# Substitutions in a minibinder against a thioredoxin domain-containing protein

The target is a thioredoxin domain-containing protein from Paniceae.

Target sequence: MGCCGSSAVDDEEHLDYSAGKVTIIPDLRCWELKLNEASELGQTVVVKFSATWCGPCRNAAPVFAELSLKHSDLLFMSIDVDELPELVTQFDVRATPTFIFMRDKKEIDKLVGGNQEDLQKKFDPYCQQN

Starting minibinder: SSEEEFFKLLYRKFRKYERLIRENPDKAEAILNAFFRYLDEEFGDKHEQLFEFRRIIREYLGLR

Predicted structure:
Amino acid sequence: MGCCGSSAVDDEEHLDYSAGKVTIIPDLRCWELKLNEASELGQTVVVKFSATWCGPCRNAAPVFAELSLKHSDLLFMSIDVDELPELVTQFDVRATPTFIFMRDKKEIDKLVGGNQEDLQKKFDPYCQQN
Amino acid sequence: SSEEEFFKLLYRKFRKYERLIRENPDKAEAILNAFFRYLDEEFGDKHEQLFEFRRIIREYLGLR
């Protein structure tokens, strides 16, 4: 079920995506379901690998949320690296934040780090794909 | 190597937090996050090493 957190629901380290349409992925089942849905719709997926202890991840969260509204034809997802280490291994994530772009369940692009200009520039080609 | 020396430093710093975790096991995640927040502020330019260290420490502590 949705965003039902654990008993240690984030205090002051919460990654705040509430200003946008970012889907928080809590487990592998949800991951597979969302990727299947996006693939069926031909939808590009943007995945942010994050950690609550990581300052750059916290700074990037509102920018990521804003981008999700600006690029509403893309599916924006957030993965906590401590909750889903299997995906960290699968995508060879070695730093947070890391942004993975996906199409048809396959990685098509990757951005490592929280530089906000670099993140915004990654979306230039997707604005022009229409 | 300088990476090995850095990890030795991190383990030395971790010892105090490990004691706190052992004394407060129900707060292990919060204590560990506070420690890594400190490390990120101090050694943010070495984030890849901090990321690797956190995975090692979580496995050592039996956390996911």
């Amino acid at each position: 079920m949705g965003c039902c957190g654990s008993s240690a629901v984030d205090d002051e380290e919460h990654l705040d995506y509430s200003a946008g349409k970012v889907t928080i992925i809590p487990d592998l089942r949800c991951w597979e379901l969302k990727l299947n849905e996006a693939s069926e719709l031909g939808q590009t997926v943007v995945v942010k690998f994050s950690a609550t202890w990581c300052g750059p991840c916290r700074n990037a969260a509102p920018v990521f949320a804003e981008l999700s509204l600006k690029h509403s034809d893309l599916l924006f997802m957030s993965i906590d690296v401590d909750e889903l280490p299997e995906l960290v291994t699968q995508f060879d994530v070695r730093a947070t934040p890391t942004f993975i772009f996906m199409r048809d369940k396959k990685e098509i692009d990757k951005l490592v780090g929280g530089n906000q200009e670099d993140l915004q520039k990654k979306f230039d080609p997707y604005c022009q794909q229409n | 190597s300088s990476e090995e020396e850095f990890f030795k430093l991190l383990y030395r710093k971790f010892r105090k937090y490990e004691r706190l975790i052992r004394e407060n096991p129900d707060k292990a995640e919060a204590i560990l996050n506070a420690f890594f927040r400190y490390l990120d502020e101090e050694f943010g330019d070495k984030h890849e090493q901090l990321f690797e260290f956190r995975r090692i420490i979580r496995e050592y502590l039996g956390l996911r």

All structures and binding effects described here are computed, not measured.

## Step 1: N33V and F51T

Binder Asn33, in helix 2, only grazes target Glu13, Thr52 and Trp53. Phe51, in helix 3, lies against the target's Val81, Val88, Val93, Arg94, Ala95 and Thr96. Together the substitutions are expected to reduce affinity sharply, so the starting sequence remains the working design. The variant cannot be placed reliably on the target. Threonine is probably too small and polar to cover this largely nonpolar patch, though Val33 may share the blame.

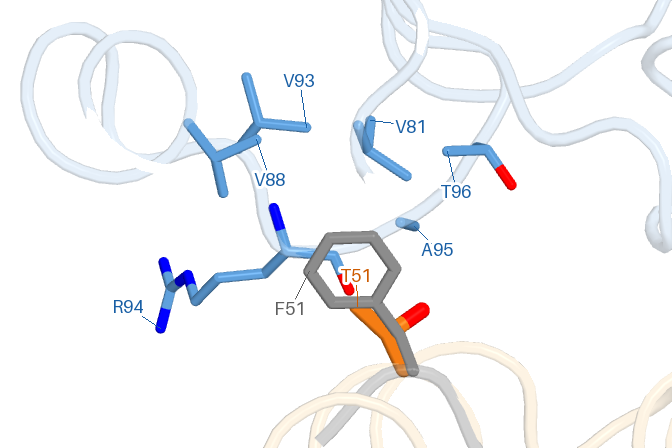
F51T, laid onto the earlier pose by target Val81, Val88 and Val93 to Thr96, with the old side chain gray, the new one orange and target residues blue. Only one of the repeated predictions is pictured each time, with dashes for its possible hydrogen bonds; the discussion ignores those that don't recur across predictions.

## Step 2: D40S and H47R

Binder Asp40, in helix 2, hydrogen-bonds to the backbone of target Gly55. His47, in helix 3, contacts target Trp53, Cys54, Ala95 and Thr96, with hydrogen bonding to Thr96. The pair is expected to reduce affinity and is dropped. No dependable binding geometry emerges, but a long, charged arginine may fit poorly among these uncharged residues.

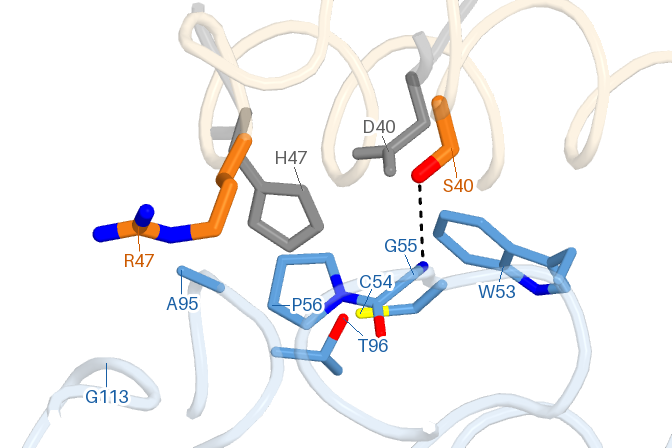
H47R and D40S near target Trp53, Cys54, Gly55, Pro56, Ala95 and Thr96.

## Step 3: R37M and F51H

In helix 2, binder Arg37 rests on target Trp53 and forms a salt bridge with Glu13, while Phe51 covers the valine-rich patch. A large reduction in affinity is expected, and neither substitution is kept. The variant's position is uncertain. Methionine cannot form the salt bridge and histidine is more polar than phenylalanine, so either could be responsible.

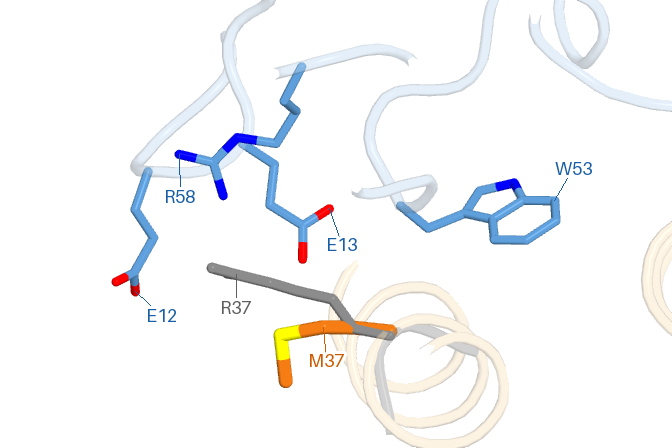
R37M, laid onto the earlier pose near target Glu12, Glu13, Trp53 and Arg58.

## Step 4: R54K and R64K

Binder Arg54, in helix 3, touches target Trp53 and forms a salt bridge with Asp82. The terminal Arg64 brushes target Asp82, Pro85 and Glu86. The two lysines are expected to reduce affinity greatly and are discarded. With no trustworthy complex the cause is unclear, but preserving positive charge is apparently not enough.

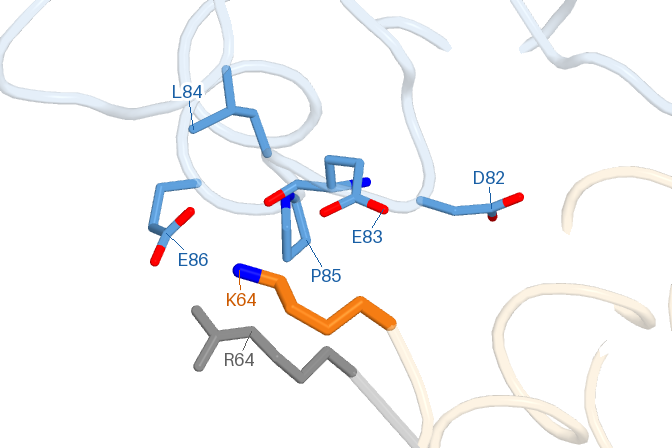
R64K, laid onto the earlier pose beside target Asp82 to Glu86.

## Step 5: N33T and H47Q

Binder Asn33 lies at the fringe of target Trp53, and His47 hydrogen-bonds to both the backbone and side chain of target Thr96. This pair is expected to leave affinity about the same, and the working design stands. Thr33 skims target Thr52 and Trp53, Gln47 meets Pro56, and binder Arg37 no longer lies against Glu13. The hydrogen bonds to Thr96 disappear at no evident net cost, which suggests they are dispensable.

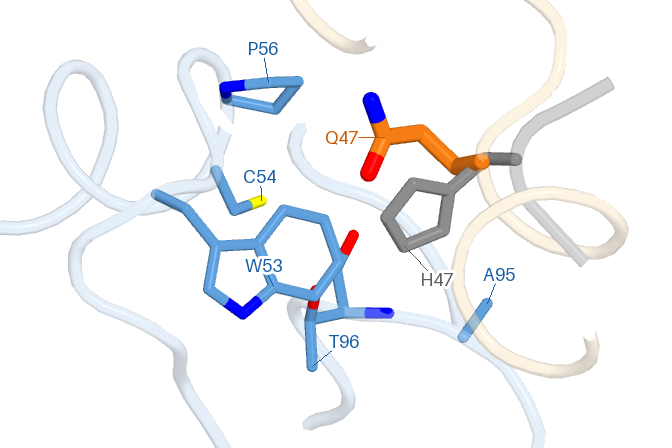
H47Q among target Trp53, Cys54, Pro56, Ala95 and Thr96.

## Step 6: F36Q and R55K

Binder Phe36, in helix 2, leans on target Trp53. Arg55, in helix 3, has only glancing contact with target Pro85, Val88 and Thr89. Affinity is expected to fall, so the variant is set aside. Its placement is unresolved, but polar glutamine is plausibly a poorer partner for the tryptophan ring.

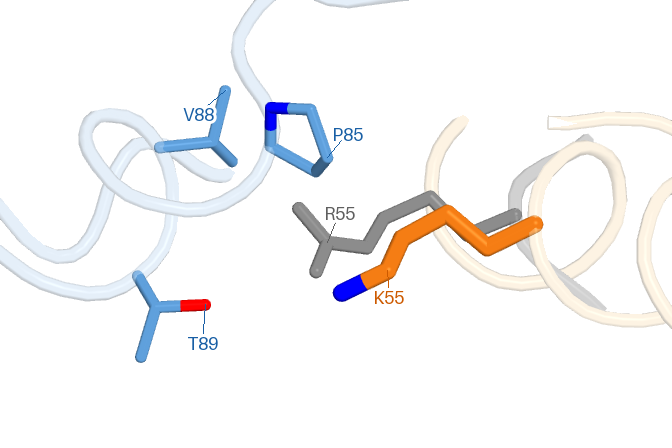
R55K near target Pro85, Val88 and Thr89.

## Step 7: D40S and F51I

These substitutions replace the binder aspartate that bonds to target Gly55 and the phenylalanine that spans the valine-rich patch. They are expected to reduce affinity and are not retained. No clear bound arrangement is found. Isoleucine is hydrophobic, but its branched shape may not reproduce the reach of a flat ring.

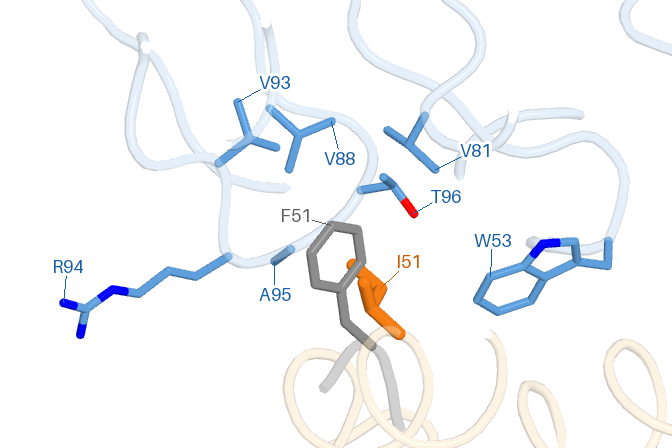
F51I with target Trp53, Val81, Val88 and Val93 to Thr96.

## Step 8: F36Y and R58E

Binder Phe36 contacts target Trp53, and binder Arg58, in helix 3, forms a salt bridge with target Asp82. The expected result is a steep drop in affinity, and the working design is unchanged. The variant has no reliable placement. Charge reversal would set glutamate against aspartate, a likely source of repulsion, although the tyrosine's effect cannot be separated.

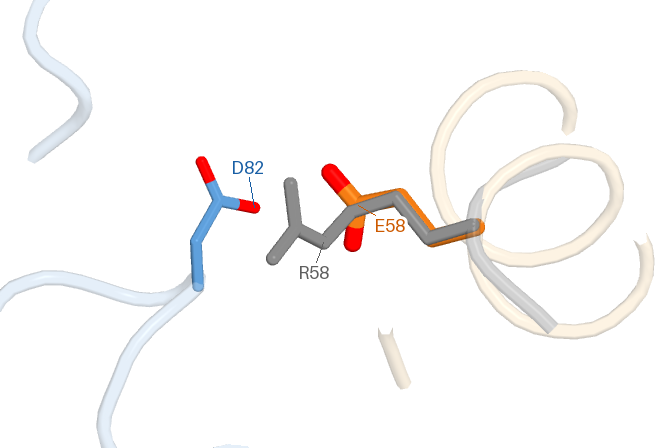
R58E, laid onto the earlier pose beside target Asp82.

## Step 9: D40E and F51I

Here the binder's Asp40, partner of target Gly55, is lengthened, and Phe51 on the nonpolar patch again becomes isoleucine. This combination is expected to reduce affinity severely and is abandoned. The complex is poorly defined. Since the loss exceeds that of step 7, glutamate appears less suitable than serine beside the target backbone, at least alongside Ile51.

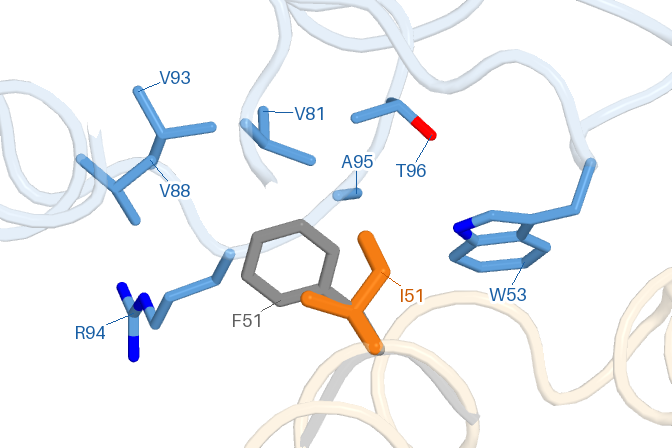
F51I, laid onto the earlier pose with target Trp53, Val81, Val88 and Val93 to Thr96.

## Step 10: H47Q and R64K

Binder His47 reaches target Trp53, Cys54, Ala95 and Thr96, while Arg64 lightly touches the region around Pro85. Little change in affinity is expected, and the pair is not adopted. Gln47 only brushes target Pro56 and Arg94 to Thr96, and Lys64 grazes Asp82. The apparent tolerance of Lys64 points to R54K as the likelier cause of the loss in step 4.

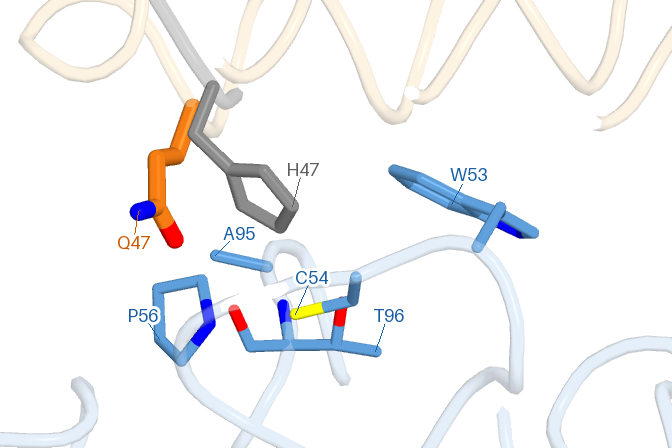
H47Q beside target Trp53, Cys54, Pro56, Ala95 and Thr96.

## Step 11: N33A and R58I

The binder gives up Asn33, at the edge of target Trp53, and Arg58, paired with target Asp82. The substitutions are expected to lower affinity, and both are left behind. Although the bound geometry is uncertain, isoleucine cannot complement a carboxylate, so the missing salt bridge is a reasonable suspect.

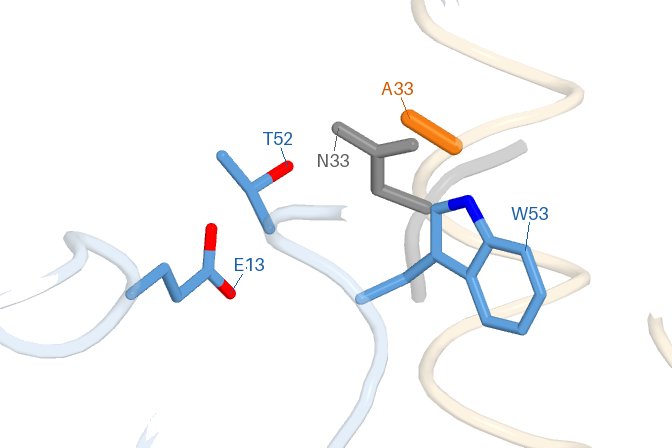
N33A near target Glu13, Thr52 and Trp53.

## Step 12: R54K and R64M

Binder Arg54 contacts target Trp53 and Asp82, whereas Arg64 is peripheral. A large loss of affinity is expected, so the working design stays. Again no convincing complex forms. Lys54 is the feature shared with step 4, and its flexible, amine-tipped chain may suit this site less well than a planar hydrogen-bonding group.

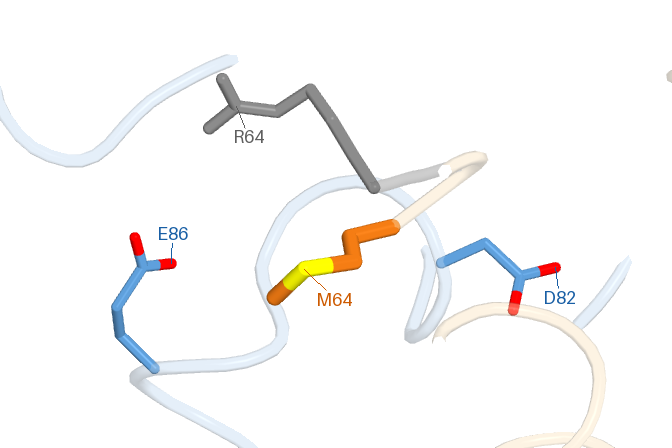
R64M, laid onto the earlier pose near target Asp82 and Glu86.

## Step 13: D40I and R55H

Binder Asp40 bonds to the backbone of target Gly55, and Arg55 skirts target Pro85, Val88 and Thr89. Replacing both is expected to reduce affinity, and the variant goes no further. Its contacts cannot be assigned, but the isoleucine side chain cannot hydrogen-bond and may crowd the target backbone.

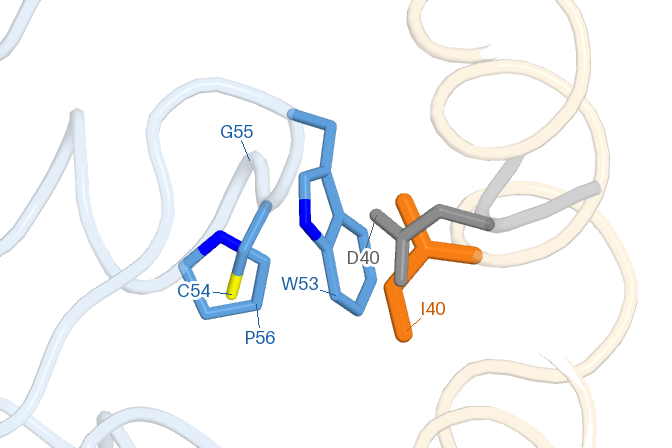
D40I beside target Trp53, Cys54, Gly55 and Pro56.

## Step 14: F36Y and F51P

Both binder phenylalanines change, one from its place against target Trp53 and the other from the valine-rich patch. Affinity is expected to decline steeply, and neither substitution survives. The binder's position is indeterminate. Proline removes the ring and probably distorts helix 3, while Tyr36, also present in step 8, may add to the loss.

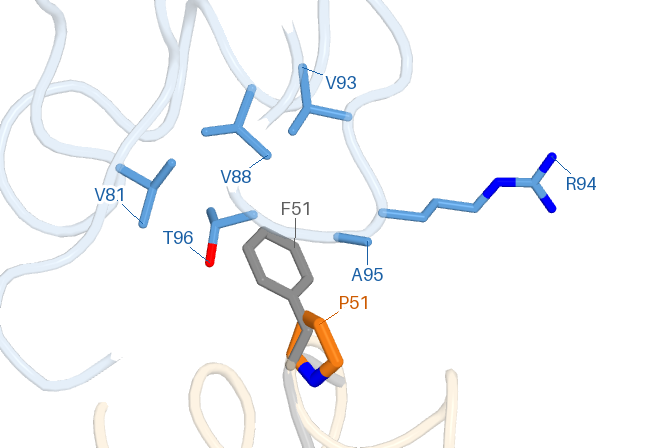
F51P, laid onto the earlier pose by target Val81, Val88 and Val93 to Thr96.

## Step 15: F36M and E48S

Binder Phe36 rests against target Trp53, and Glu48, in helix 3, lightly touches target Arg94 and Ala95. The pair is expected to reduce affinity and is not carried forward. There is no reliable structure to explain why. Serine might forfeit a weak attraction to Arg94 or make the helix less stable.

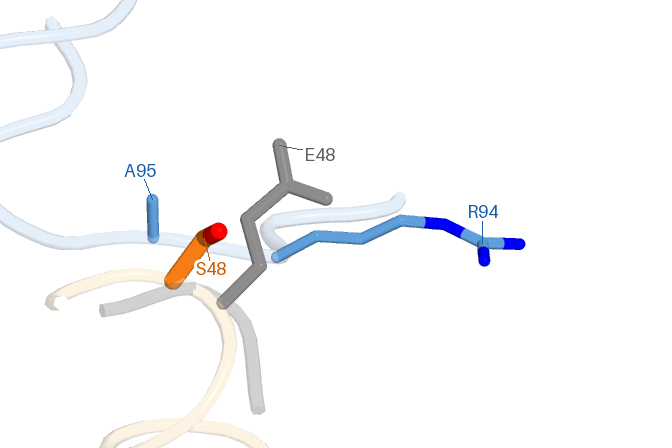
E48S near target Arg94 and Ala95.

## Step 16: F36M and R54N

Binder Phe36 and Arg54 both contact target Trp53, and Arg54 also forms a salt bridge with Asp82. These substitutions are expected to enhance affinity greatly, and the variant becomes the working design.

Met36 and Asn54 both maintain contact with Trp53, and Asn54 now hydrogen-bonds to Asp82. Elsewhere, binder His47 loses its Trp53 contact and its bonds to Thr96, and binder Glu29 comes near the like-charged target Glu83. A flexible methionine and a compact amide may let the helices settle more closely around the tryptophan. Step 15 suggests that Met36 does not guarantee a gain, but neither substitution is tested alone.

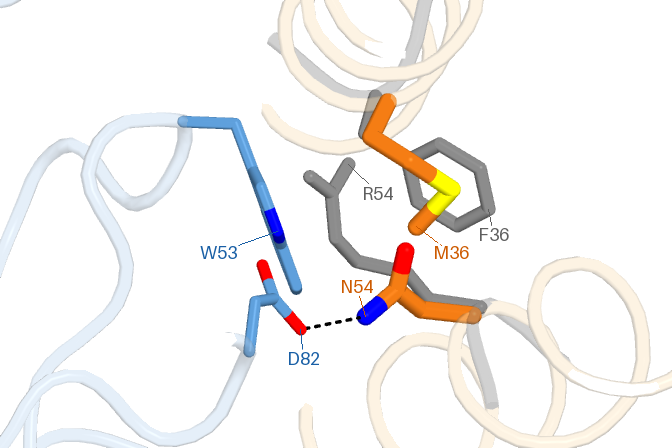
R54N and F36M with target Trp53 and Asp82.

## Step 17: D40S and H47M

In the new working design, binder Asp40 bonds to the backbone of target Gly55, while His47 has no stable target contact. The pair is expected to enhance affinity, and both substitutions are kept.

Ser40 preserves the bond to Gly55 and adds contact with Trp53. Met47 lies against target Trp53, Cys54 and Pro56, a nonpolar surface that probably suits its thioether chain. Ser40 also appeared in the predicted losses of steps 2 and 7, so its value may depend on its neighbors, and the credit here belongs to the pair.

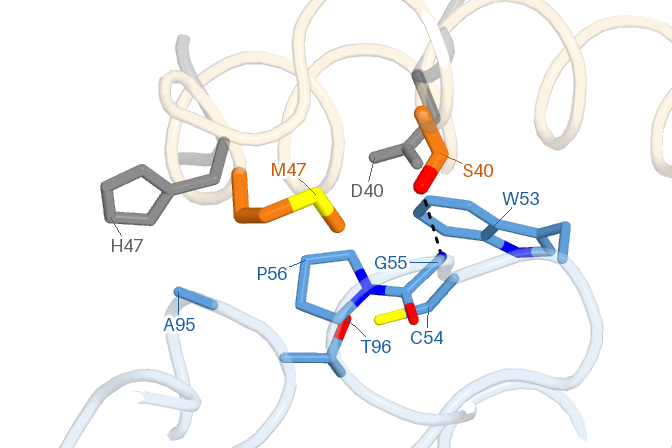
D40S and H47M with target Trp53, Cys54, Gly55, Pro56, Ala95 and Thr96.

## The resulting design

The best design overall carries F36M, D40S, H47M and R54N. Its interface is confidently modelled, and its expected affinity is far above that of the starting sequence.

Final minibinder: SSEEEFFKLLYRKFRKYERLIRENPDKAEAILNAFMRYLSEEFGDKMEQLFEFNRIIREYLGLR

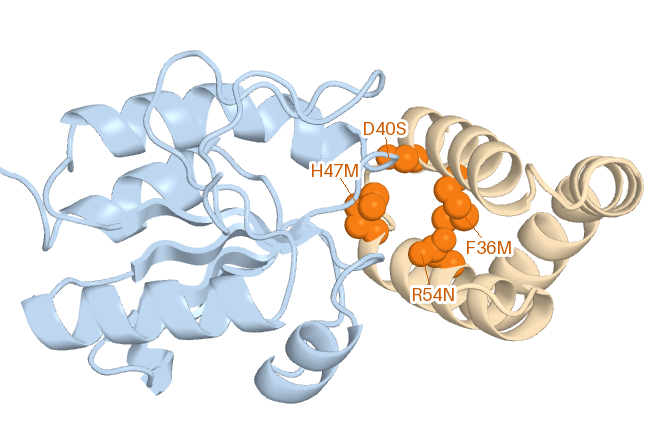
The final complex, with the target pale blue, the binder pale orange and side chains that differ from the start as orange spheres.

## What this target asks of a binder

The predictions favor enclosing target Trp53, here with binder Met36, Arg37, Ser40, Met47, Leu50 and Asn54. Flexible nonpolar side chains suit positions 36 and 47 in this combination, and a small polar residue at 40 can bond to the backbone of target Gly55. They also favor a large aromatic residue at 51 for the patch formed by target Val81, Val88 and Val93 to Thr96. Every variant replacing Phe51 loses predicted affinity, though each carries another substitution.

At target Asp82, the preferred arrangement is a hydrogen bond from binder Asn54 and a salt bridge from binder Arg58. Complementary charges line the rim, where binder Glu41 pairs with the target's Arg58 and binder Arg64 with target Glu86. Like charges persist between binder Glu29 and target Glu83, and between binder Arg37 and target Arg58, and whether relieving them would help is unknown.

With the caution that all substitutions came in pairs, the predictions argue against smaller or more polar residues at binder position 51, lysine at 54 and loss of the positive charge at 58. They also disfavor tyrosine or glutamine at 36, glutamate or isoleucine at 40, and arginine at 47.